# Substitutions in a minibinder against a Type I restriction enzyme R protein domain

The target is the Type I restriction enzyme R protein N-terminal domain-containing protein, possibly just one domain of it.

Target sequence: MKVSKNKAYASEDEMYSDVIAWLKTRLRRSFLKKQIDVVNTSRMLLWRFLESRNYYPYFSDYLTYEIQVDITGVIVGRKDAKLVFVECKLNRITLKDISQLLGYSRVAKPYTSLLISPKGISPSVDHLLNAYRRYDVLEYAEGRSILIGRWDPVRKEVDVATLLPKGRHLFDR

Starting binder sequence: MLRKYKIKHPKSDHIMTLYYDKEEDIFINKNGFIFYPDEPIKDGKIVLNGNELIVLSSEETKSKFQ

Folding the sequences together gives this model.
């Protein structure tokens, strides 16, 4: 008999902690010798976060970022900074969840926009993306789409086999 | 020798300190973040990635590492 120690989180904050730890490790591995910042921004607007950490001069329109995502990553390079959005859901991912993150991502155009849940996607999202192959609904900028994946709460990582759109990779550059 | 600038965005009360390196033509903050000016510094204005920032003060200074 198999017993999963972390099948469900008692709160979103417990999930955020695990996701932040995973994202820090993943970004540091993918972006060697760049500064990585990963912060729980679930209770603050993005423009305030960017001011508080002095990132804002990298983003010409930052004062328009009335954006509240659960977790924000920042990858600071020599000439620029890149944003990573992660939205975490305890329940199955719905069309409403996609729409909200899409709107935010079209404004700030993050390098990566990731939507995850330990329960995966709803049946209607599954039909839209997989049966009807409507990956176009995830695109927020040229060549950039929201990535959707199942969060594995036992392994504390994104299950890359579940990533949508199919054939896409996390942070593989 | 660096020139210390205190700056703000005209629509925000947040004040930031940047250090200008004239030879490299870059602004550096204390965390090592580098910003390249869009145009030469003039008339109390610094432009970084399209952000037109107001200079509140500036002074010649030793770097924070001296």
């Amino acid at each position: 008999m198999k017993v999963s120690k972390n099948k469900a989180y008692a709160s979103e904050d417990e999930m955020y902690s695990d996701v932040i730890a995973w994202l820090k490790t993943r970004l540091r591995r993918s972006f060697l010798k760049k500064q990585i910042d990963v912060v729980n921004t679930s209770r603050m607007l993005l423009w305030r976060f960017l001011e508080s950490r002095n990132y804002y001069p990298y983003f010409s329109d930052y004062l328009t970022y009335e954006i509240q995502v659960d977790i924000t990553g920042v990858i600071v390079g020599r000439k620029d900074a890149k944003l990573v959005f992660v939205e975490c859901k305890l329940n199955r991912i719905t069309l409403k969840d996609i729409s909200q993150l899409l709107g935010y991502s079209r404004v700030a155009k993050p390098y990566t926009s990731l939507l995850i849940s330990p329960k995966g996607i709803s049946p209607s999202v599954d039909h839209l993306l997989n049966a009807y192959r409507r990956y176009d609904v995830l695109e927020y900028a040229e060549g950039r789409s929201i990535l959707i994946g199942r969060w594995d709460p036992v392994r504390k990582e994104v299950d890359v086999a579940t990533l949508l759109p199919k054939g896409r990779h996390l942070f593989d550059r | 020798m660096l020139r210390k600038y205190k700056i703000k965005h005209p629509k925000s009360d947040h004040i930031m300190t940047l250090y200008y390196d004239k030879e490299e033509d870059i602004f550096i903050n204390k965390n090592g973040f580098i910003f390249y000016p869009d145009e030469p510094i003039k008339d109390g204005k610094i432009v970084l990635n399209g952000n037109e920032l107001i200079v509140l003060s500036s002074e010649e200074t030793k770097s924070k590492f001296q």

Every structure and binding effect described here is predicted by computation, not measured.

## Design 1: K11R/F33W/L48Y

In the starting binder, the first reference, Lys11 grazes target Leu63, Phe33 rests against target Gln35, Tyr55, Tyr58 and Val76, and Leu48 meets target Pro57. The predicted effect is strongly negative. No reliable binding mode emerges. Two enlarged side chains may crowd the interface, though no single substitution can be blamed.

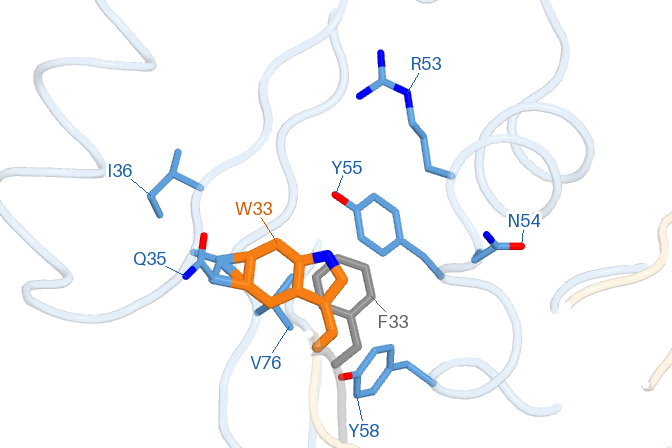
F33W near target Gln35, Tyr55, Tyr58 and Val76, with the old side chain gray, the new one orange and target residues blue. Only one of the repeated predictions is pictured each time, with dashes for its possible hydrogen bonds; the text counts only contacts that most of the models share.

## Design 2: F35Y/L48T/L53I

Binder Phe35 lies against target Pro57 and Tyr58, binder Leu48 shares that proline, and binder Leu53 brushes target Tyr56. Together the substitutions have a large negative predicted effect. The binder cannot be placed with confidence, perhaps because two new hydroxyls disturb the nonpolar packing around the proline.

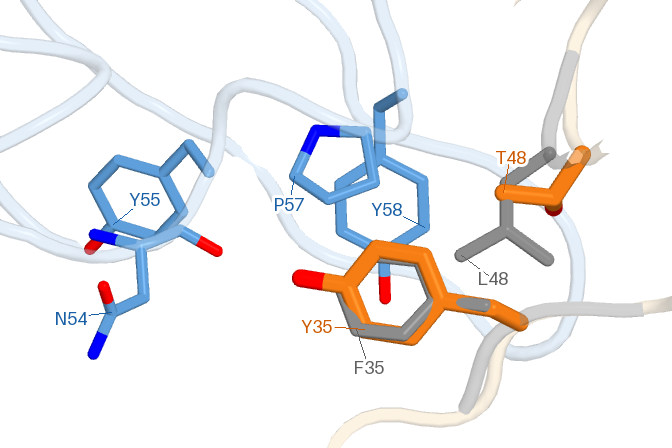
F35Y/L48T laid onto the reference pose, near target Pro57 and Tyr58.

## Design 3: S12V

Ser12, in a binder loop, hydrogen-bonds to target Glu51. With valine there, the predicted effect is sharply negative. The complex has no dependable arrangement. Valine is branched and lacks a hydroxyl, which suggests that this site needs a small hydrogen-bond donor.

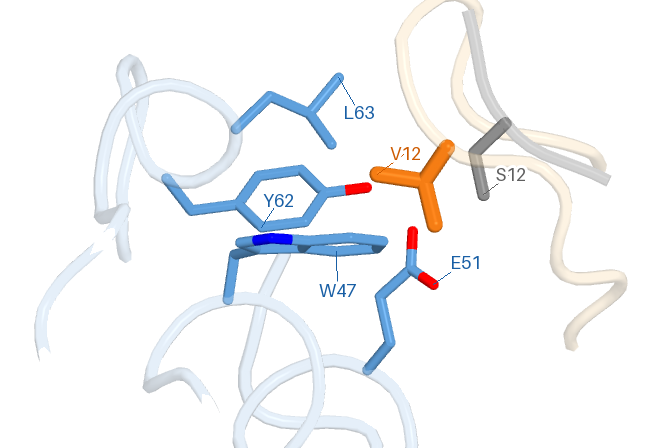
S12V laid onto the reference pose, near target Glu51 and Tyr62.

## Design 4: M16T/L48M/N51R/L53M

Binder Met16 covers target Asn54, Tyr56 and Pro57, while binder Asn51 bonds to the target's Phe59 backbone and touches its Ser60. The two leucines adjoin target Pro57 and Tyr56. The predicted effect is negative.

The binder shifts. Its Thr16 bonds to the target's Glu51 backbone, its Met48 and Arg51 meet target Pro57, and its Met53 meets target Tyr56. Binder His14 loses its hydrogen bonds, which may outweigh these contacts.

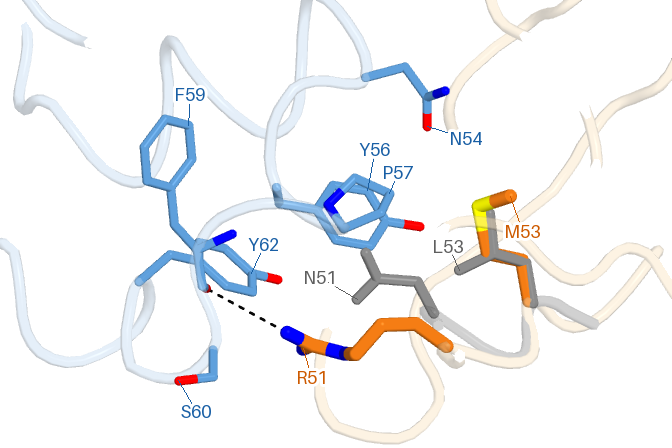
N51R/L53M near target Tyr56 and Pro57, with the old binder laid onto the new pose.

## Design 5: K8L/K11T/F35Q/G50A

Binder Lys8, Lys11 and Gly50 only skim target Tyr56, Leu63 and Ser60, respectively, whereas binder Phe35 sits against target Pro57 and Tyr58. The prediction is a large negative effect, with no trustworthy pose. Trading the ring for a polar amide is a plausible cause, but is not isolated here.

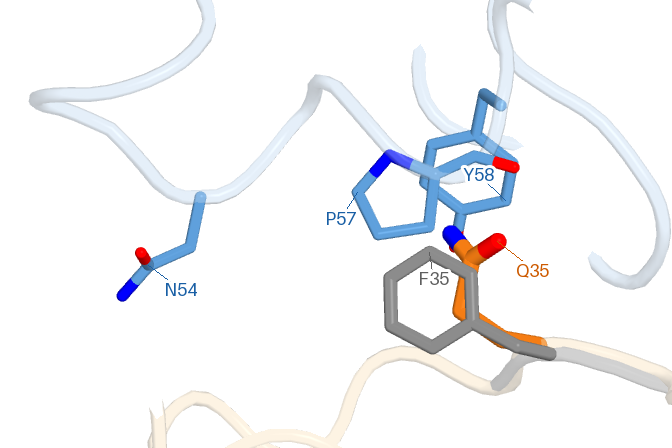
F35Q laid onto the reference pose, near target Pro57 and Tyr58.

## Design 6: H14Y/M16H/F35Y/Y36Q

Binder His14 hydrogen-bonds to the target's Glu51 backbone and Asn54, and binder Met16 and Phe35 both touch target Pro57. Binder Tyr36 bonds to target Arg78 and leans on target Lys79. The predicted effect comes out strongly negative.

On the binder, Tyr14 keeps the histidine's bonds, His16 bonds to target Asn54 and Tyr56, Tyr35 to the target's Asn54 backbone, and Gln36 to target Lys79. These new bonds may not repay the cost of burying polar groups and losing the arginine contact.

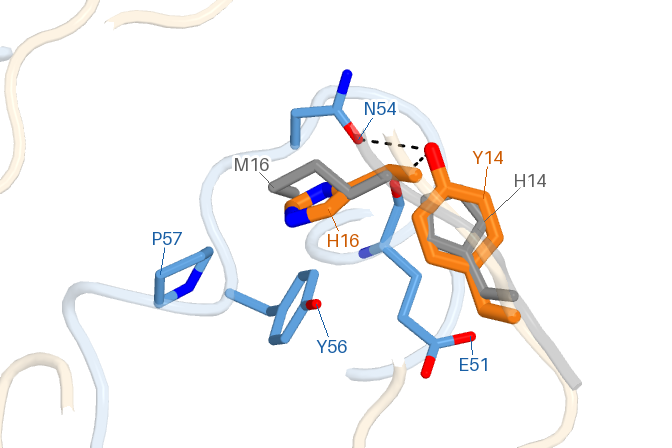
H14Y/M16H beside target Glu51, Asn54, Tyr56 and Pro57.

## Design 7: F33L

Phe33, on the binder's fourth strand, contacts target Gln35, Tyr55, Tyr58 and Val76. Leucine has a positive predicted effect, and this design becomes the reference. Leu33 nestles against target Asn54, Tyr55 and Val76, so a smaller hydrophobic side chain seems to fit this patch more comfortably than a ring.

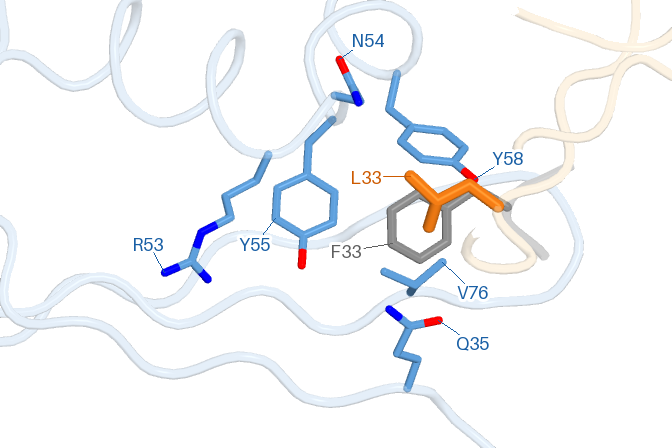
F33L among target Asn54, Tyr55, Tyr58 and Val76.

## Design 8: H14E/M16I/L53K

His14 and Met16, on the binder's second strand, together engage target Glu51, Asn54, Tyr56 and Pro57; binder Leu53 just reaches that tyrosine. Against the new reference, the predicted effect is heavily negative. The binder's placement becomes uncertain. Repulsion between binder Glu14 and target Glu51 could contribute, as could losing methionine's reach.

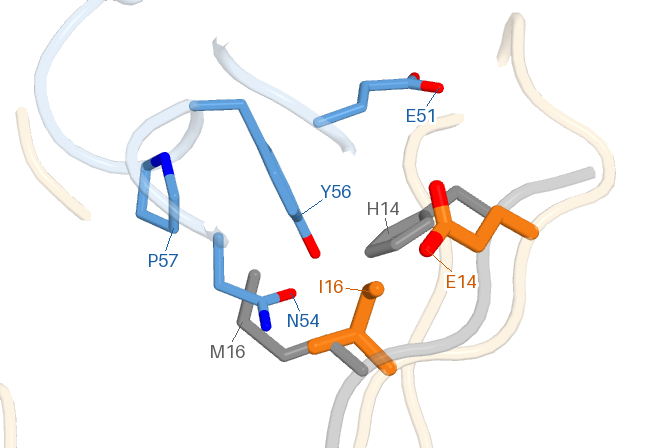
H14E/M16I near target Glu51, Asn54 and Tyr56.

## Design 9: R3T/N31Q/N51H/K64V

In the reference, binder Asn31 grazes target Gln35 and binder Asn51 touches target Ser60. Binder Arg3 and Lys64 make no lasting contact. The predicted effect is positive, and all four substitutions join F33L in the reference.

Binder Gln31 hydrogen-bonds to the target's Arg53 backbone and Asn54. Binder His51 bonds to the backbones of target Tyr56 and Phe59 and lies against target Pro57, Ser60 and Tyr62. The longer amide and the imidazole, which can both pack and bond, probably help, though their contributions are not separated. Binder Thr3 and Val64 stay off the interface.

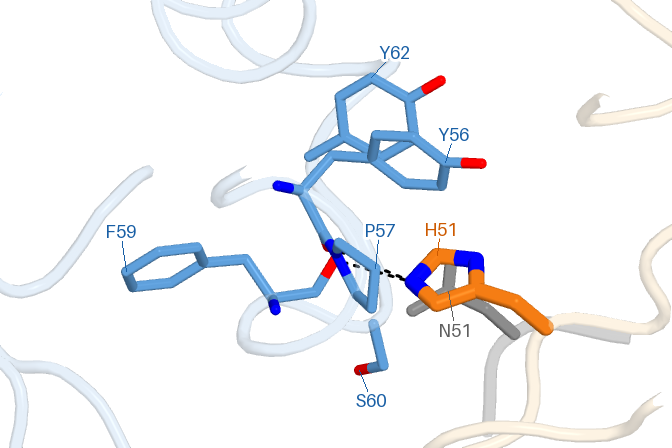
N51H beside target Tyr56, Pro57, Phe59, Ser60 and Tyr62.

## Design 10: F35L

Binder Phe35 spans target Pro57 and Tyr58. Shrinking it to leucine gives a large negative predicted effect. Leu35 retains only the tyrosine, the binder moves, and its Ser12 and His14 lose their bonds to target Glu51. The ring on the proline appears to hold the binder in register.

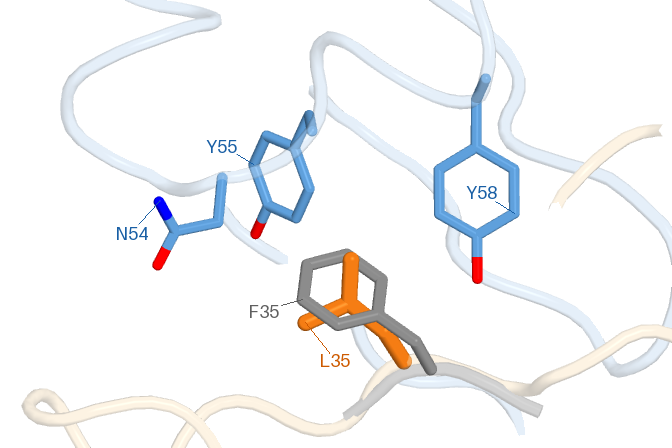
F35L near target Tyr58, with the old binder laid onto the new pose.

## Design 11: L48F

Leu48, on the binder's fifth strand, touches target Pro57. For phenylalanine the predicted effect is negative. Phe48 still meets the proline, but binder Asn49 and His51 lose bonds to the backbones of target Tyr58 and Tyr56. The extra bulk may displace these neighbours.

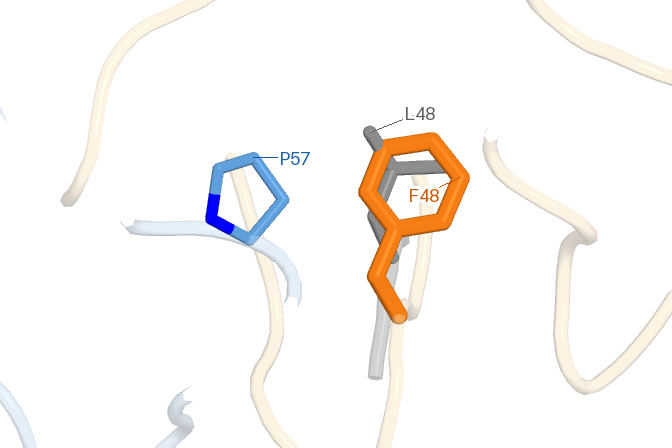
L48F beside target Pro57.

## Design 12: S12N

Binder Ser12 still bonds to target Glu51 in the reference. Asparagine brings a negative predicted effect. Asn12 keeps that bond and adds one to target Tyr62, so the contacts do not explain the result.

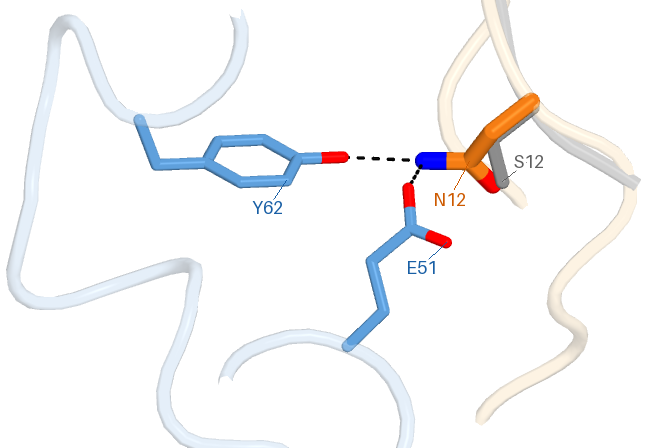
S12N with target Glu51 and Tyr62.

## Design 13: L33Y

Binder Leu33 sits against target Asn54, Tyr55 and Val76. The predicted effect of tyrosine is strongly negative. Tyr33 recovers the original phenylalanine's contacts and bonds to target Gln35, but binder Gln31 and Gly32 lose their hydrogen bonds to the target. A ring again seems too bulky here.

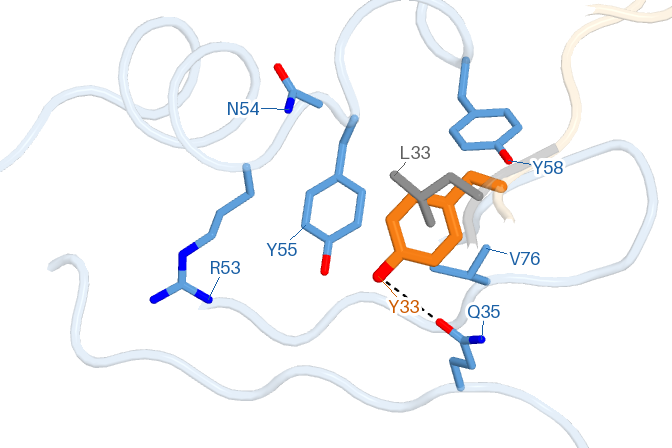
L33Y among target Gln35, Tyr55, Tyr58 and Val76.

## Design 14: K11Y/F35A/H51Q

Binder Lys11 touches target Leu63, binder Phe35 covers target Pro57 and Tyr58, and binder His51 bonds to the target backbone. A large negative effect is predicted, and no convincing complex forms. Removing the Phe35 ring could be enough, given F35L, though the other substitutions may add to the loss.

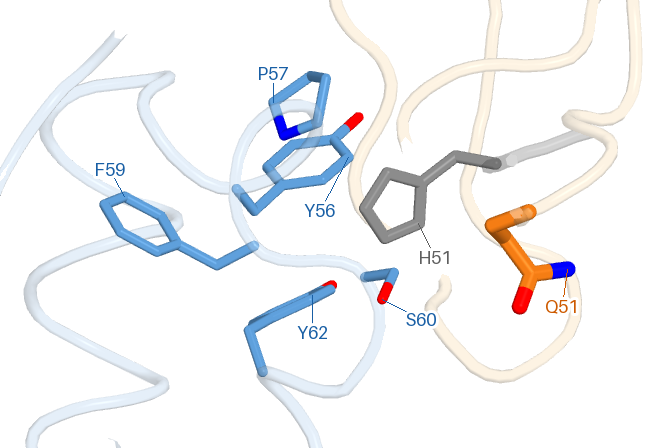
H51Q near target Tyr56, Phe59 and Tyr62.

## Design 15: H9M/Q31L/L33I/Y36F

Binder His9 touches target Tyr56, and binder Gln31 bonds to target Arg53 and Asn54. Binder Leu33 occupies the patch around target Tyr55, and binder Tyr36 meets target Lys79. Here the predicted effect is sharply negative.

In a shifted pose, Met9 contacts target Tyr56 and Pro57, Leu31 and Ile33 both reach target Arg53, and Phe36 meets target Arg78. Bonds to target Glu51 disappear. Losing the glutamine's directional bonds may let the binder slide.

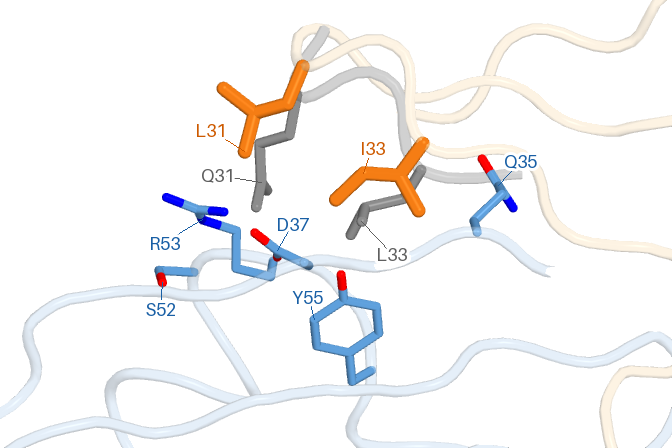
Q31L/L33I near target Arg53 and Tyr55, with the old binder laid onto the new pose.

## Design 16: D13G/T61V/F65G

Binder Asp13, Thr61 and Phe65 have no persistent contact with the target. The predicted effect is positive, so all three substitutions enter the reference.

The new residues also stay off the interface. Elsewhere, binder His9 gains target Tyr62, binder His14 and His51 gain packing against target Tyr56, and binder Met16 loses target Pro57. The benefit is presumably indirect, and its source is unresolved.

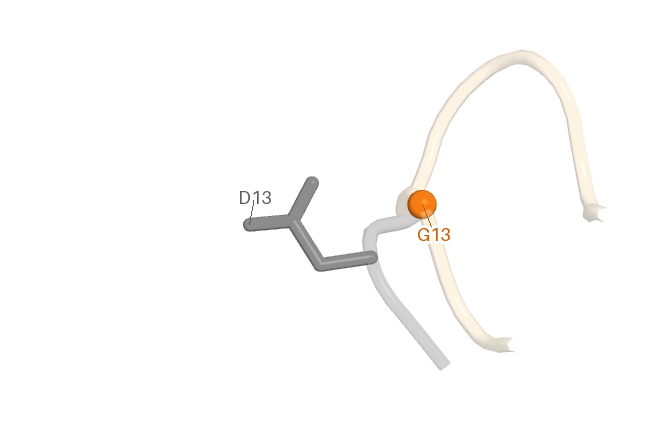
D13G, with no target residue close enough to be drawn.

## Design 17: N29A/Q31E/H51N/V64A

Binder Asn29 skims target Asn54, and binder Val64 has no regular partner. Binder Gln31 bonds to target Arg53 and Asn54, while binder His51 engages the target between Tyr56 and Tyr62. The combination has a negative predicted effect.

Neither alanine engages the target, Glu31 only brushes target Gln35, and Asn51 keeps just the bond to the target's Phe59 backbone. Giving up contacts gained in design 9 is the likely cost.

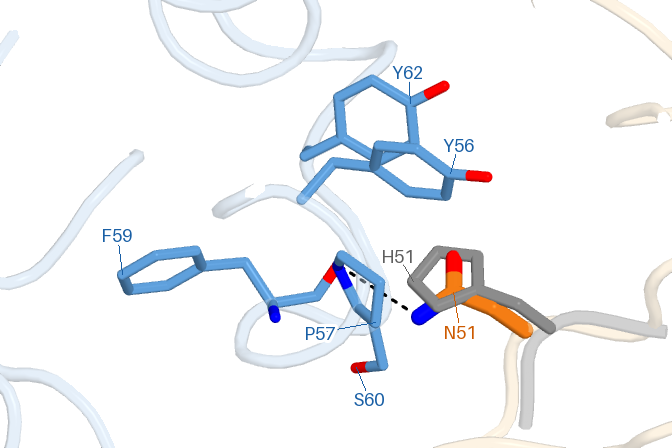
H51N near target Tyr56, Pro57 and Phe59.

## Final design

Design 16 is the best overall, carrying R3T/D13G/N31Q/F33L/N51H/T61V/K64V/F65G. Relative to the start, the predicted effect is strongly positive, and the interface is modelled with confidence.

Final sequence: MLTKYKIKHPKSGHIMTLYYDKEEDIFINKQGLIFYPDEPIKDGKIVLNGHELIVLSSEEVKSVGQ

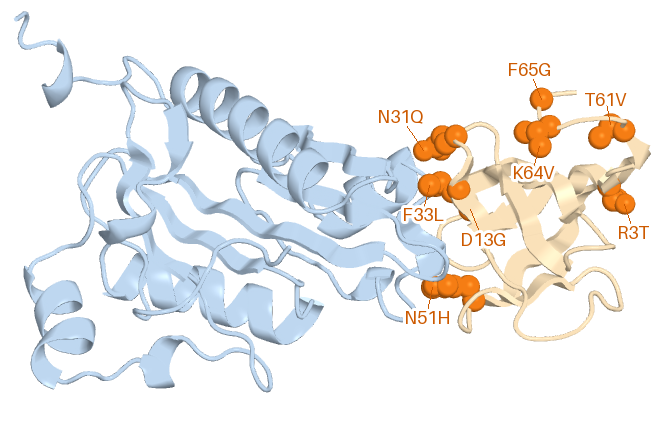
The final complex, with the target pale blue, the binder pale orange and side chains that differ from the start as orange spheres.

## What the target wants from a binder

The predictions favor close nonpolar packing around target Tyr55, Pro57 and Tyr58. Single substitutions show that size matters at each binder site: phenylalanine is preferred to leucine at 35, while leucine is preferred to an aromatic ring at 33 and 48. Binder Met16 extends the packing to target Asn54 and Tyr56.

Around this core, they favor hydrogen bonds: a small Ser12 for target Glu51, His14 for target Glu51 and Asn54, Gln31 for target Arg53 and Asn54, and His51 for the backbones of target Tyr56 and Phe59. Support for the last three binder residues comes only from combined substitutions.

The predictions disfavor enlarging binder position 12 and, less certainly, putting polar groups at 16 or 35, or an acid at 14. An added hydrogen bond does not ensure better predicted binding, especially when neighbouring residues lose theirs.